# Designing a minibinder for a type I restriction-modification specificity protein

The target was a DNA specificity domain protein from a bacterial type I restriction-modification system.

Target sequence: MEFGAMAKIVRGASPRPISKFITESEKGIPWIKIGDVEKDSKYVSKTKERITQAGSEKSRLVYKGDFIMSNSMSFGRPYILDIDGCIHDGWLSISSFEDLCSPDYLYHYLLTDTMQHMMRKNASNGTVQNLNAEIVRQLIIVLPPLSQQSQAVSVLDNFDTLTNSLSEGLPKEIELRQKQYEYWREQLFKF

Its binding site lay near the C-terminus, mostly on helices, where nonpolar side chains mingled with polar and charged ones. The binder had 87 residues and met this site with three helices.

Starting design: MSEFEKLREEIEELAKDVPKKEVAKVGREAFEEFAEALEELAEAYKKGASEEEIEKALKRFDEAEDLAMELIIERLKELKEEKEKKQ

Computed backbone of the complex, before any changes:
Amino acid sequence: MEFGAMAKIVRGASPRPISKFITESEKGIPWIKIGDVEKDSKYVSKTKERITQAGSEKSRLVYKGDFIMSNSMSFGRPYILDIDGCIHDGWLSISSFEDLCSPDYLYHYLLTDTMQHMMRKNASNGTVQNLNAEIVRQLIIVLPPLSQQSQAVSVLDNFDTLTNSLSEGLPKEIELRQKQYEYWREQLFKF
Amino acid sequence: MSEFEKLREEIEELAKDVPKKEVAKVGREAFEEFAEALEELAEAYKKGASEEEIEKALKRFDEAEDLAMELIIERLKELKEEKEKKQ
């Protein structure tokens, strides 16, 4: 199934000039930037900046549970929104998939070496080194029944817990557990 | 090199001679063999179990993973032998 057939994939938008719309008000809408996510994080939970309501009307509103994916830096890496907010045109939003695919399943699926390689290859075939919405819409997603998705997610989340719990372990130990995680993730998504 | 890495390399070499569909099936079946040990280990970390409990759970996970990978190797060898007999 093409990704664009199962999900709504759209580019973000920036109000111009952005400086006019930045606010320190707690009533402002979170303004989501690449610097607001850690490279290895799964969720976006907070932002350093906010924009006014007027700014949000000239931007792309996104909601808790949606995915975002950078189309430039760290491109192809998905993040799950744990907040509502707005995204600039360096992001893609992915929504309207929950009837067919759990967010956690999709997160692990997109992180597979196979999917990451496909996104880089397709982006490199263009004249611009970025990941546009049409490239992402054309990706083929394999969807087992939701119950099988939940089983895979449970196992992979347990691996994620293991690898993240080794924050001060020996470098070789951390590397081994990451290799184990990556290997078994690939095995789970072969159909 | 770790035992995991040695077993992975052997699996990749054997898999070259086995249809991709069969390799995928064997790999998925083997994952179930250690899933309980992995869950137990993850739960130990989540609840802040003692270092001794975590070490035991980690050892059980490593042993279960090694066994699962060895079973993959055995099944791939059997599939390779079956293909050769049909020649």

All structures and outcomes here were computed, and none was confirmed by experiment. Each candidate was made from the best design so far and compared with it. Edited positions always belong to the binder.

## Candidate 1

For A to F at position 35, L to A at 38 and E to W at 39, the predicted binding verdict was strongly unfavorable. No reliable pose emerged. In helix 2, binder L38 had rested against target V155, N158 and F159. Shrinking it while enlarging its neighbors may have spoiled the fit.

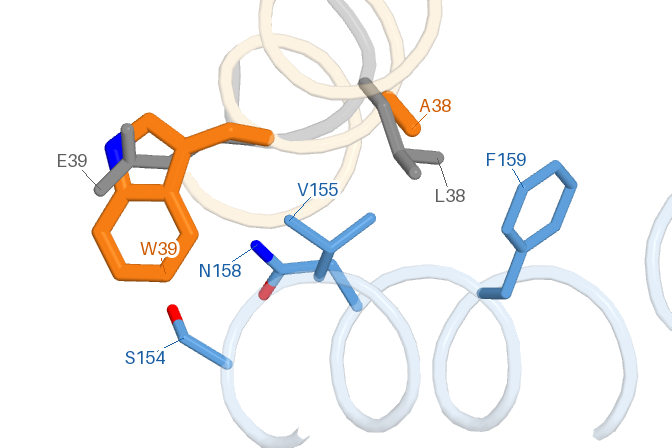
The edits L to A at 38 and E to W at 39, laid onto the earlier pose near target V155, N158 and F159, with old side chains gray, new ones orange and target residues blue. Only one of the repeated predictions is pictured each time, with dashes for its possible hydrogen bonds; the text goes by what most predictions agree on, which may be fewer bonds.

## Candidate 2

Given Y to E at position 45, the binder was expected to bind much worse. Its placement became uncertain. The tyrosine, in helix 2, had covered target L162 and S165, and a charged glutamate probably replaced that ring poorly in this design.

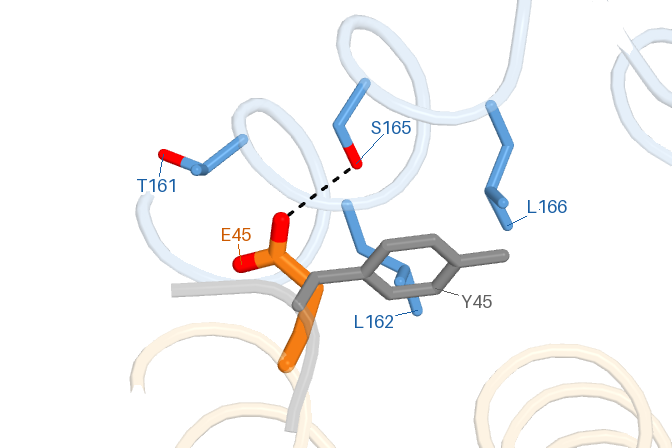
The edit Y to E at 45, with target L162, S165 and L166.

## Candidate 3

Relative to the best design so far, A to E at position 15 improved predicted binding. This helix 1 alanine had made no lasting target contact, whereas glutamate just reached target K190. Attraction between opposite charges may have helped, though the contact was faint. The edit was kept.

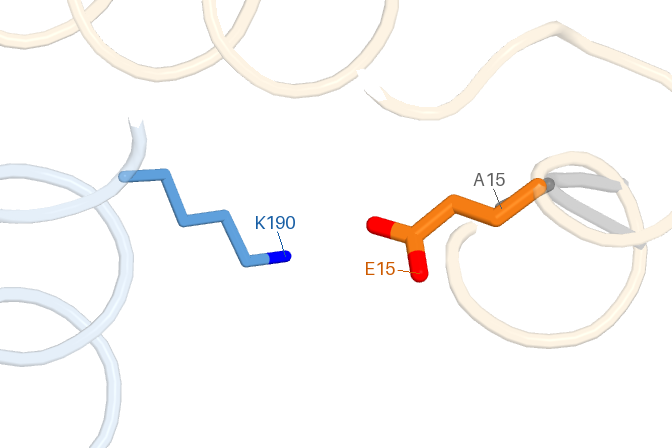
The edit A to E at 15, with target K190.

## Candidate 4

For A to V at position 42, L to K at 58 and E to Q at 65, the computed verdict was favorable. Binder V42 retained alanine's contacts with target N158 and T161 and added L162. In helix 3, position 58 traded packing against target R177 for a salt bridge to E173. Binder Q65 still hydrogen-bonded to target W184, but only packed against Q180. Added nonpolar contact and charge pairing were both plausible contributors. All three edits were carried forward.

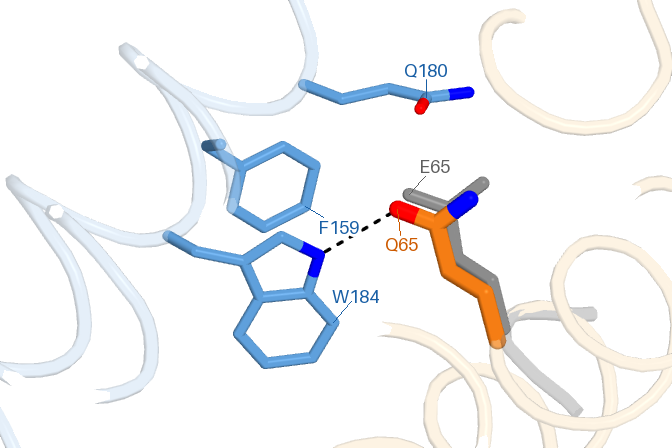
The edit E to Q at 65, with target F159, Q180 and W184.

## Candidate 5

With I to S at position 72, the binder was expected to bind worse. The helix 3 isoleucine had leaned on target W184, while serine made no steady contact. A small polar group presumably left the tryptophan less well covered. The edit was discarded.

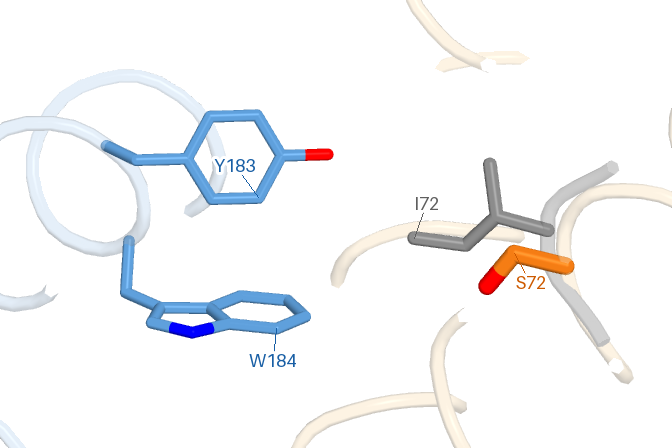
The edit I to S at 72, with target Y183 and W184.

## Candidate 6

Together, K to V at position 20, E to N at 39 and Y to E at 45 made a much poorer predicted binder. Binder V20 and N39 only brushed the target. Where tyrosine had packed against target L162, S165 and L166, glutamate merely grazed the last two. This echoed candidate 2, though the other edits could have contributed.

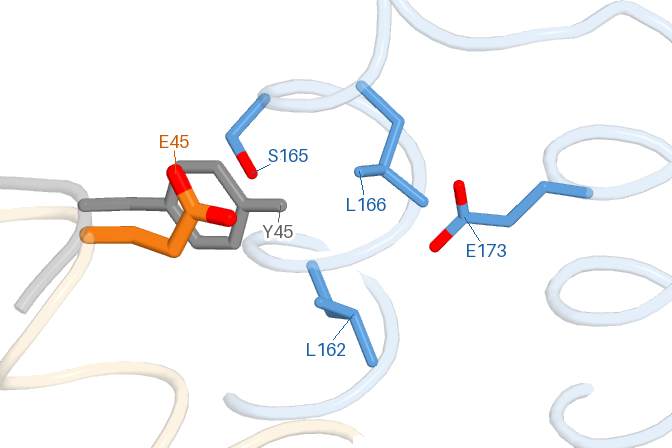
The edit Y to E at 45, with target L162, S165, L166 and E173.

## Candidate 7

For F to V at position 4, R to K at 28 and K to F at 58, the modelled verdict was strongly unfavorable. No dependable pose was found. Binder F4 had nestled among target L176, K179, Q180 and Y183, binder R28 had hydrogen-bonded to the backbone of target K190, and binder K58 had paired with target E173. Disturbing any of these could have mattered.

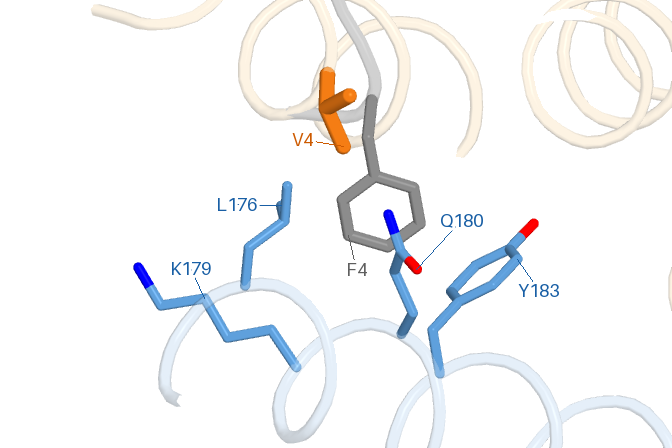
The edit F to V at 4, laid onto the earlier pose near target L176, K179, Q180 and Y183.

## Candidate 8

Given E to M at position 5, R to G at 8 and A to D at 30, the binder was expected to bind worse. Methionine replaced a salt bridge to target K179 with simple packing, and glycine gave up arginine's contact with target Y183. Glycine may also have loosened helix 1. Position 30 stayed clear of the target.

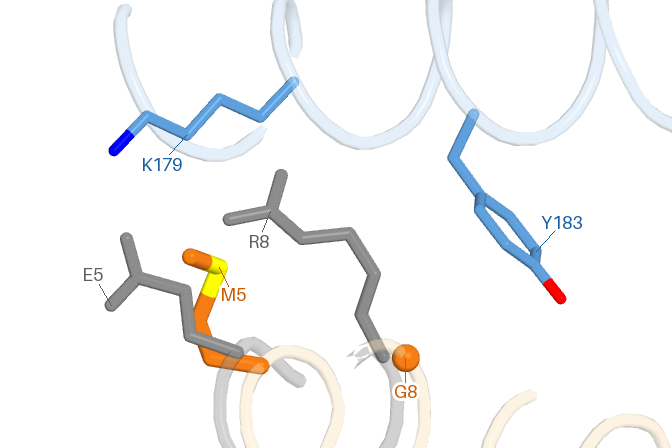
The edits E to M at 5 and R to G at 8, with target K179 and Y183.

## Candidate 9

Compared with the best design so far, L to K at position 41 made a far poorer predicted binder. Like leucine, the lysine packed against target L162, but it brought a positive charge close to target R177, which lost its contact with binder F61. Repulsion at an otherwise nonpolar contact was the likely cause.

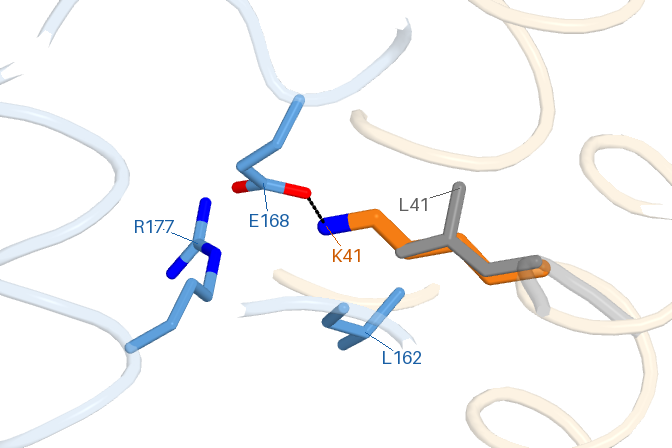
The edit L to K at 41, with target L162, E168 and R177.

## Candidate 10

For F to Y at position 4, Q to E at 65 and I to V at 72, the predicted verdict was strongly unfavorable. Binder Y4 hydrogen-bonded to the backbone of target K179 but no longer packed against Y183. Binder E65 regained its hydrogen bond to target Q180. Binder V72 fell short of target W184, and binder M69 lost both Y183 and W184. The new hydrogen bonds apparently could not offset reduced packing on these rings.

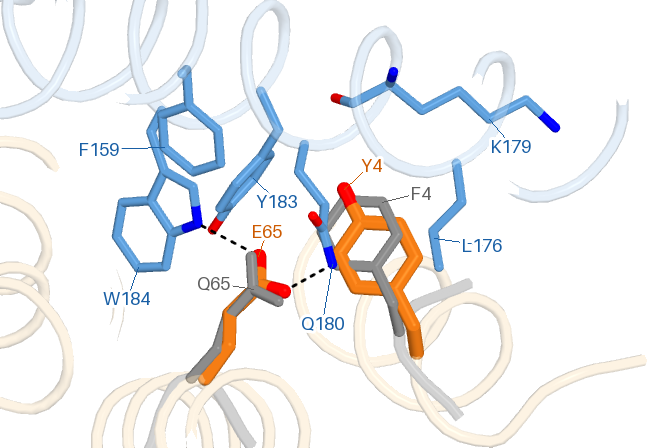
The edits F to Y at 4 and Q to E at 65, with target L176, K179, Q180, Y183 and W184.

## Candidate 11

With E to N at position 39, the binder was expected to bind about as well as before. Glutamate had skimmed target N158, and asparagine hydrogen-bonded to it. Such a bond may gain little when water can satisfy the same groups. The edit was not adopted.

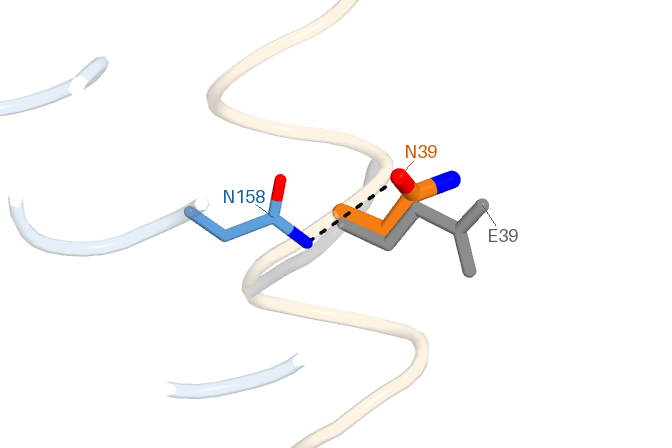
The edit E to N at 39, with target N158.

## Candidate 12

Together, A to G at position 24, G to A at 27 and F to A at 31 made a better predicted binder. Binder F31 had touched target Q151, V155, W184 and L188, while alanine kept only W184. Position 24 loosened its contact with target K190, and binder A27 settled against target Q187.

Nearby, binder K20 and K21 gained packing on target K190 and F191, respectively, and binder R28 gained a hydrogen bond to the backbone of target L188. Removing bulk may have let this end of helix 2 seat better, although no edit was tested alone. All three were kept.

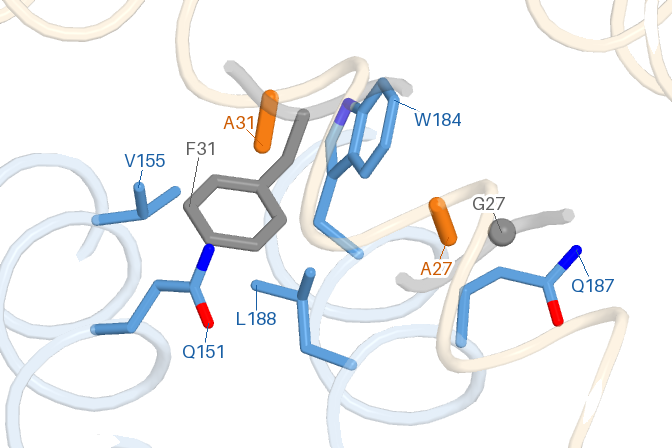
The edits F to A at 31 and G to A at 27, with target Q151, V155, W184, Q187 and L188.

## Candidate 13

For K to W at position 20, L to Y at 38 and D to F at 62, the computed verdict was strongly unfavorable. Binder W20 still touched target K190, but binder Y38 lost leucine's contact with target F159. At 62, a salt bridge to target R177 became mere packing. The larger rings seemed poor substitutes for a fitted leucine and a matched charge.

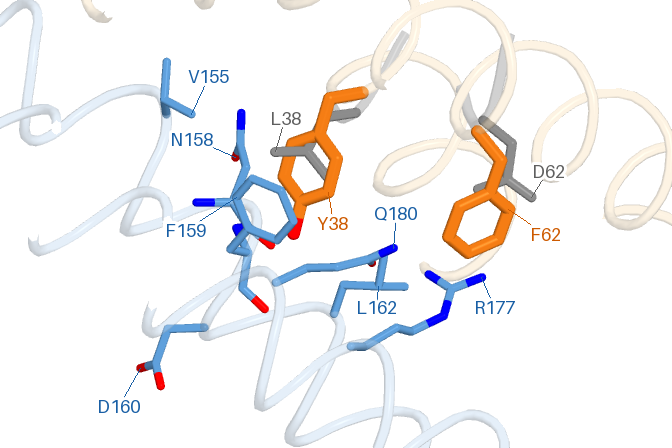
The edits L to Y at 38 and D to F at 62, with target N158, F159 and R177.

## Candidate 14

Given R to T at position 28, E to N at 39 and F to S at 61, the binder was expected to bind worse. Binder R28 had hydrogen-bonded to target Q151 and the backbone of L188 and K190, whereas threonine made only glancing contacts. Serine at 61 abandoned packing on target F159 and R177. Since the edit at 39 had been neutral alone, these losses were the likelier causes.

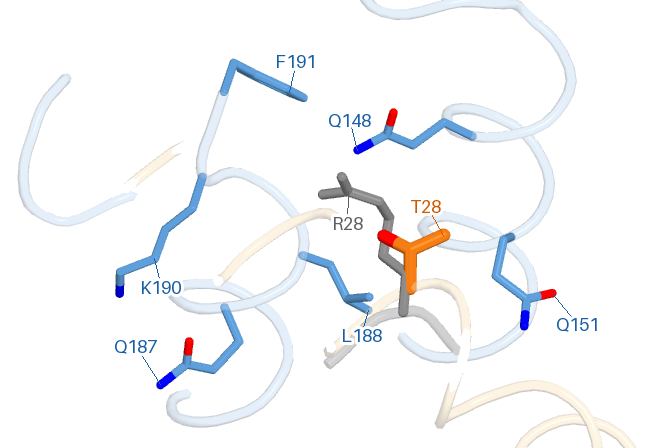
The edit R to T at 28, with target Q151, L188, K190 and F191.

## Candidate 15

Relative to the best design so far, F to N at position 4, K to V at 21 and A to D at 31 made a much poorer predicted binder. No credible pose emerged. The edits removed the ring beside target L176 and Y183, shortened the side chain touching target F191, and put a charge where alanine had met target W184. Their separate costs were unknown.

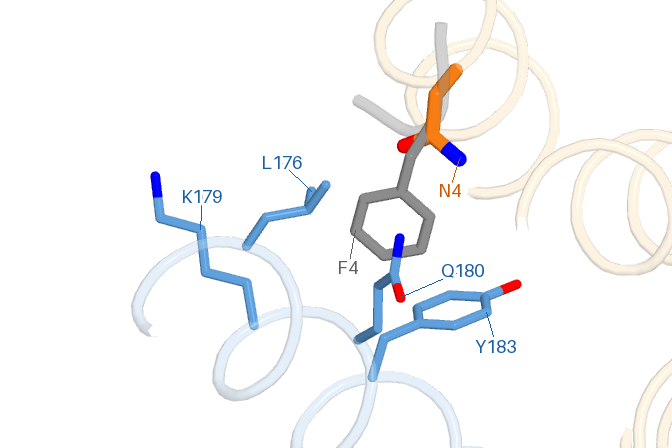
The edit F to N at 4, laid onto the earlier pose near target L176, K179, Q180 and Y183.

## Candidate 16

For E to S at position 15, F to L at 34 and Y to E at 45, the predicted verdict was neutral. Serine lost the hydrogen bond to target Q187 and salt bridge to K190 that binder E15 had by then formed. Binder L34 kept target W184 but lost V155 and F159, and binder E45 sat near the like-charged target E173. Binder L38 and A68 gained packing on target V155 and W184, respectively, but the contacts did not readily explain this tolerance. The cost of glutamate at 45 evidently depended on context. The edits were not adopted.

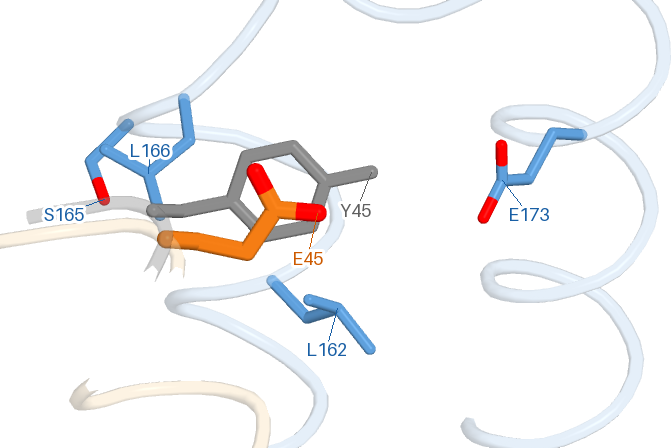
The edit Y to E at 45, with target L162, S165, L166 and E173.

## The final design

The best design overall was candidate 12, which also carried the edits of candidates 3 and 4. It was predicted to bind far better than the starting design, with a confidently modelled interface.

Final design: MSEFEKLREEIEELEKDVPKKEVGKVAREAAEEFAEALEELVEAYKKGASEEEIEKAKKRFDEAQDLAMELIIERLKELKEEKEKKQ

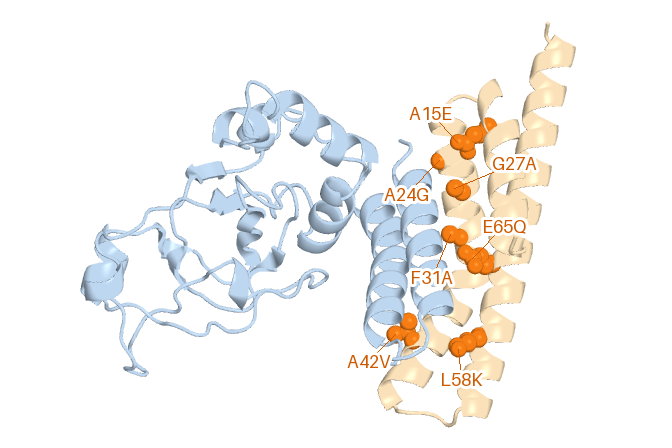
The final complex, with the target pale blue, the binder pale orange and side chains that differ from the start shown as orange spheres.

## What this target wants

The predictions favored nonpolar coverage of the target's helices. Single edits supported binder L41 against target L162 and binder I72 against target W184. Binder Y45 also mattered, except in one late combination. Grouped edits suggested keeping F4 near target Y183, L38 and F61 against target F159, and V42 beside target L162. Small residues at binder positions 24, 27 and 31 were favored as a set.

Around this packing, the predictions favored complementary charges: binder E15 near target K190 and, less certainly, binder E5, K58 and D62 opposite target K179, E173 and R177. The preferred design also used binder R28 to reach the target's C-terminal backbone and binder Q65 to hydrogen-bond with target W184.

They argued against positive charge at binder position 41, shorter side chains at 72, and combinations that replaced F4 or L38. Neither extra bulk nor an extra hydrogen bond guaranteed better predicted binding.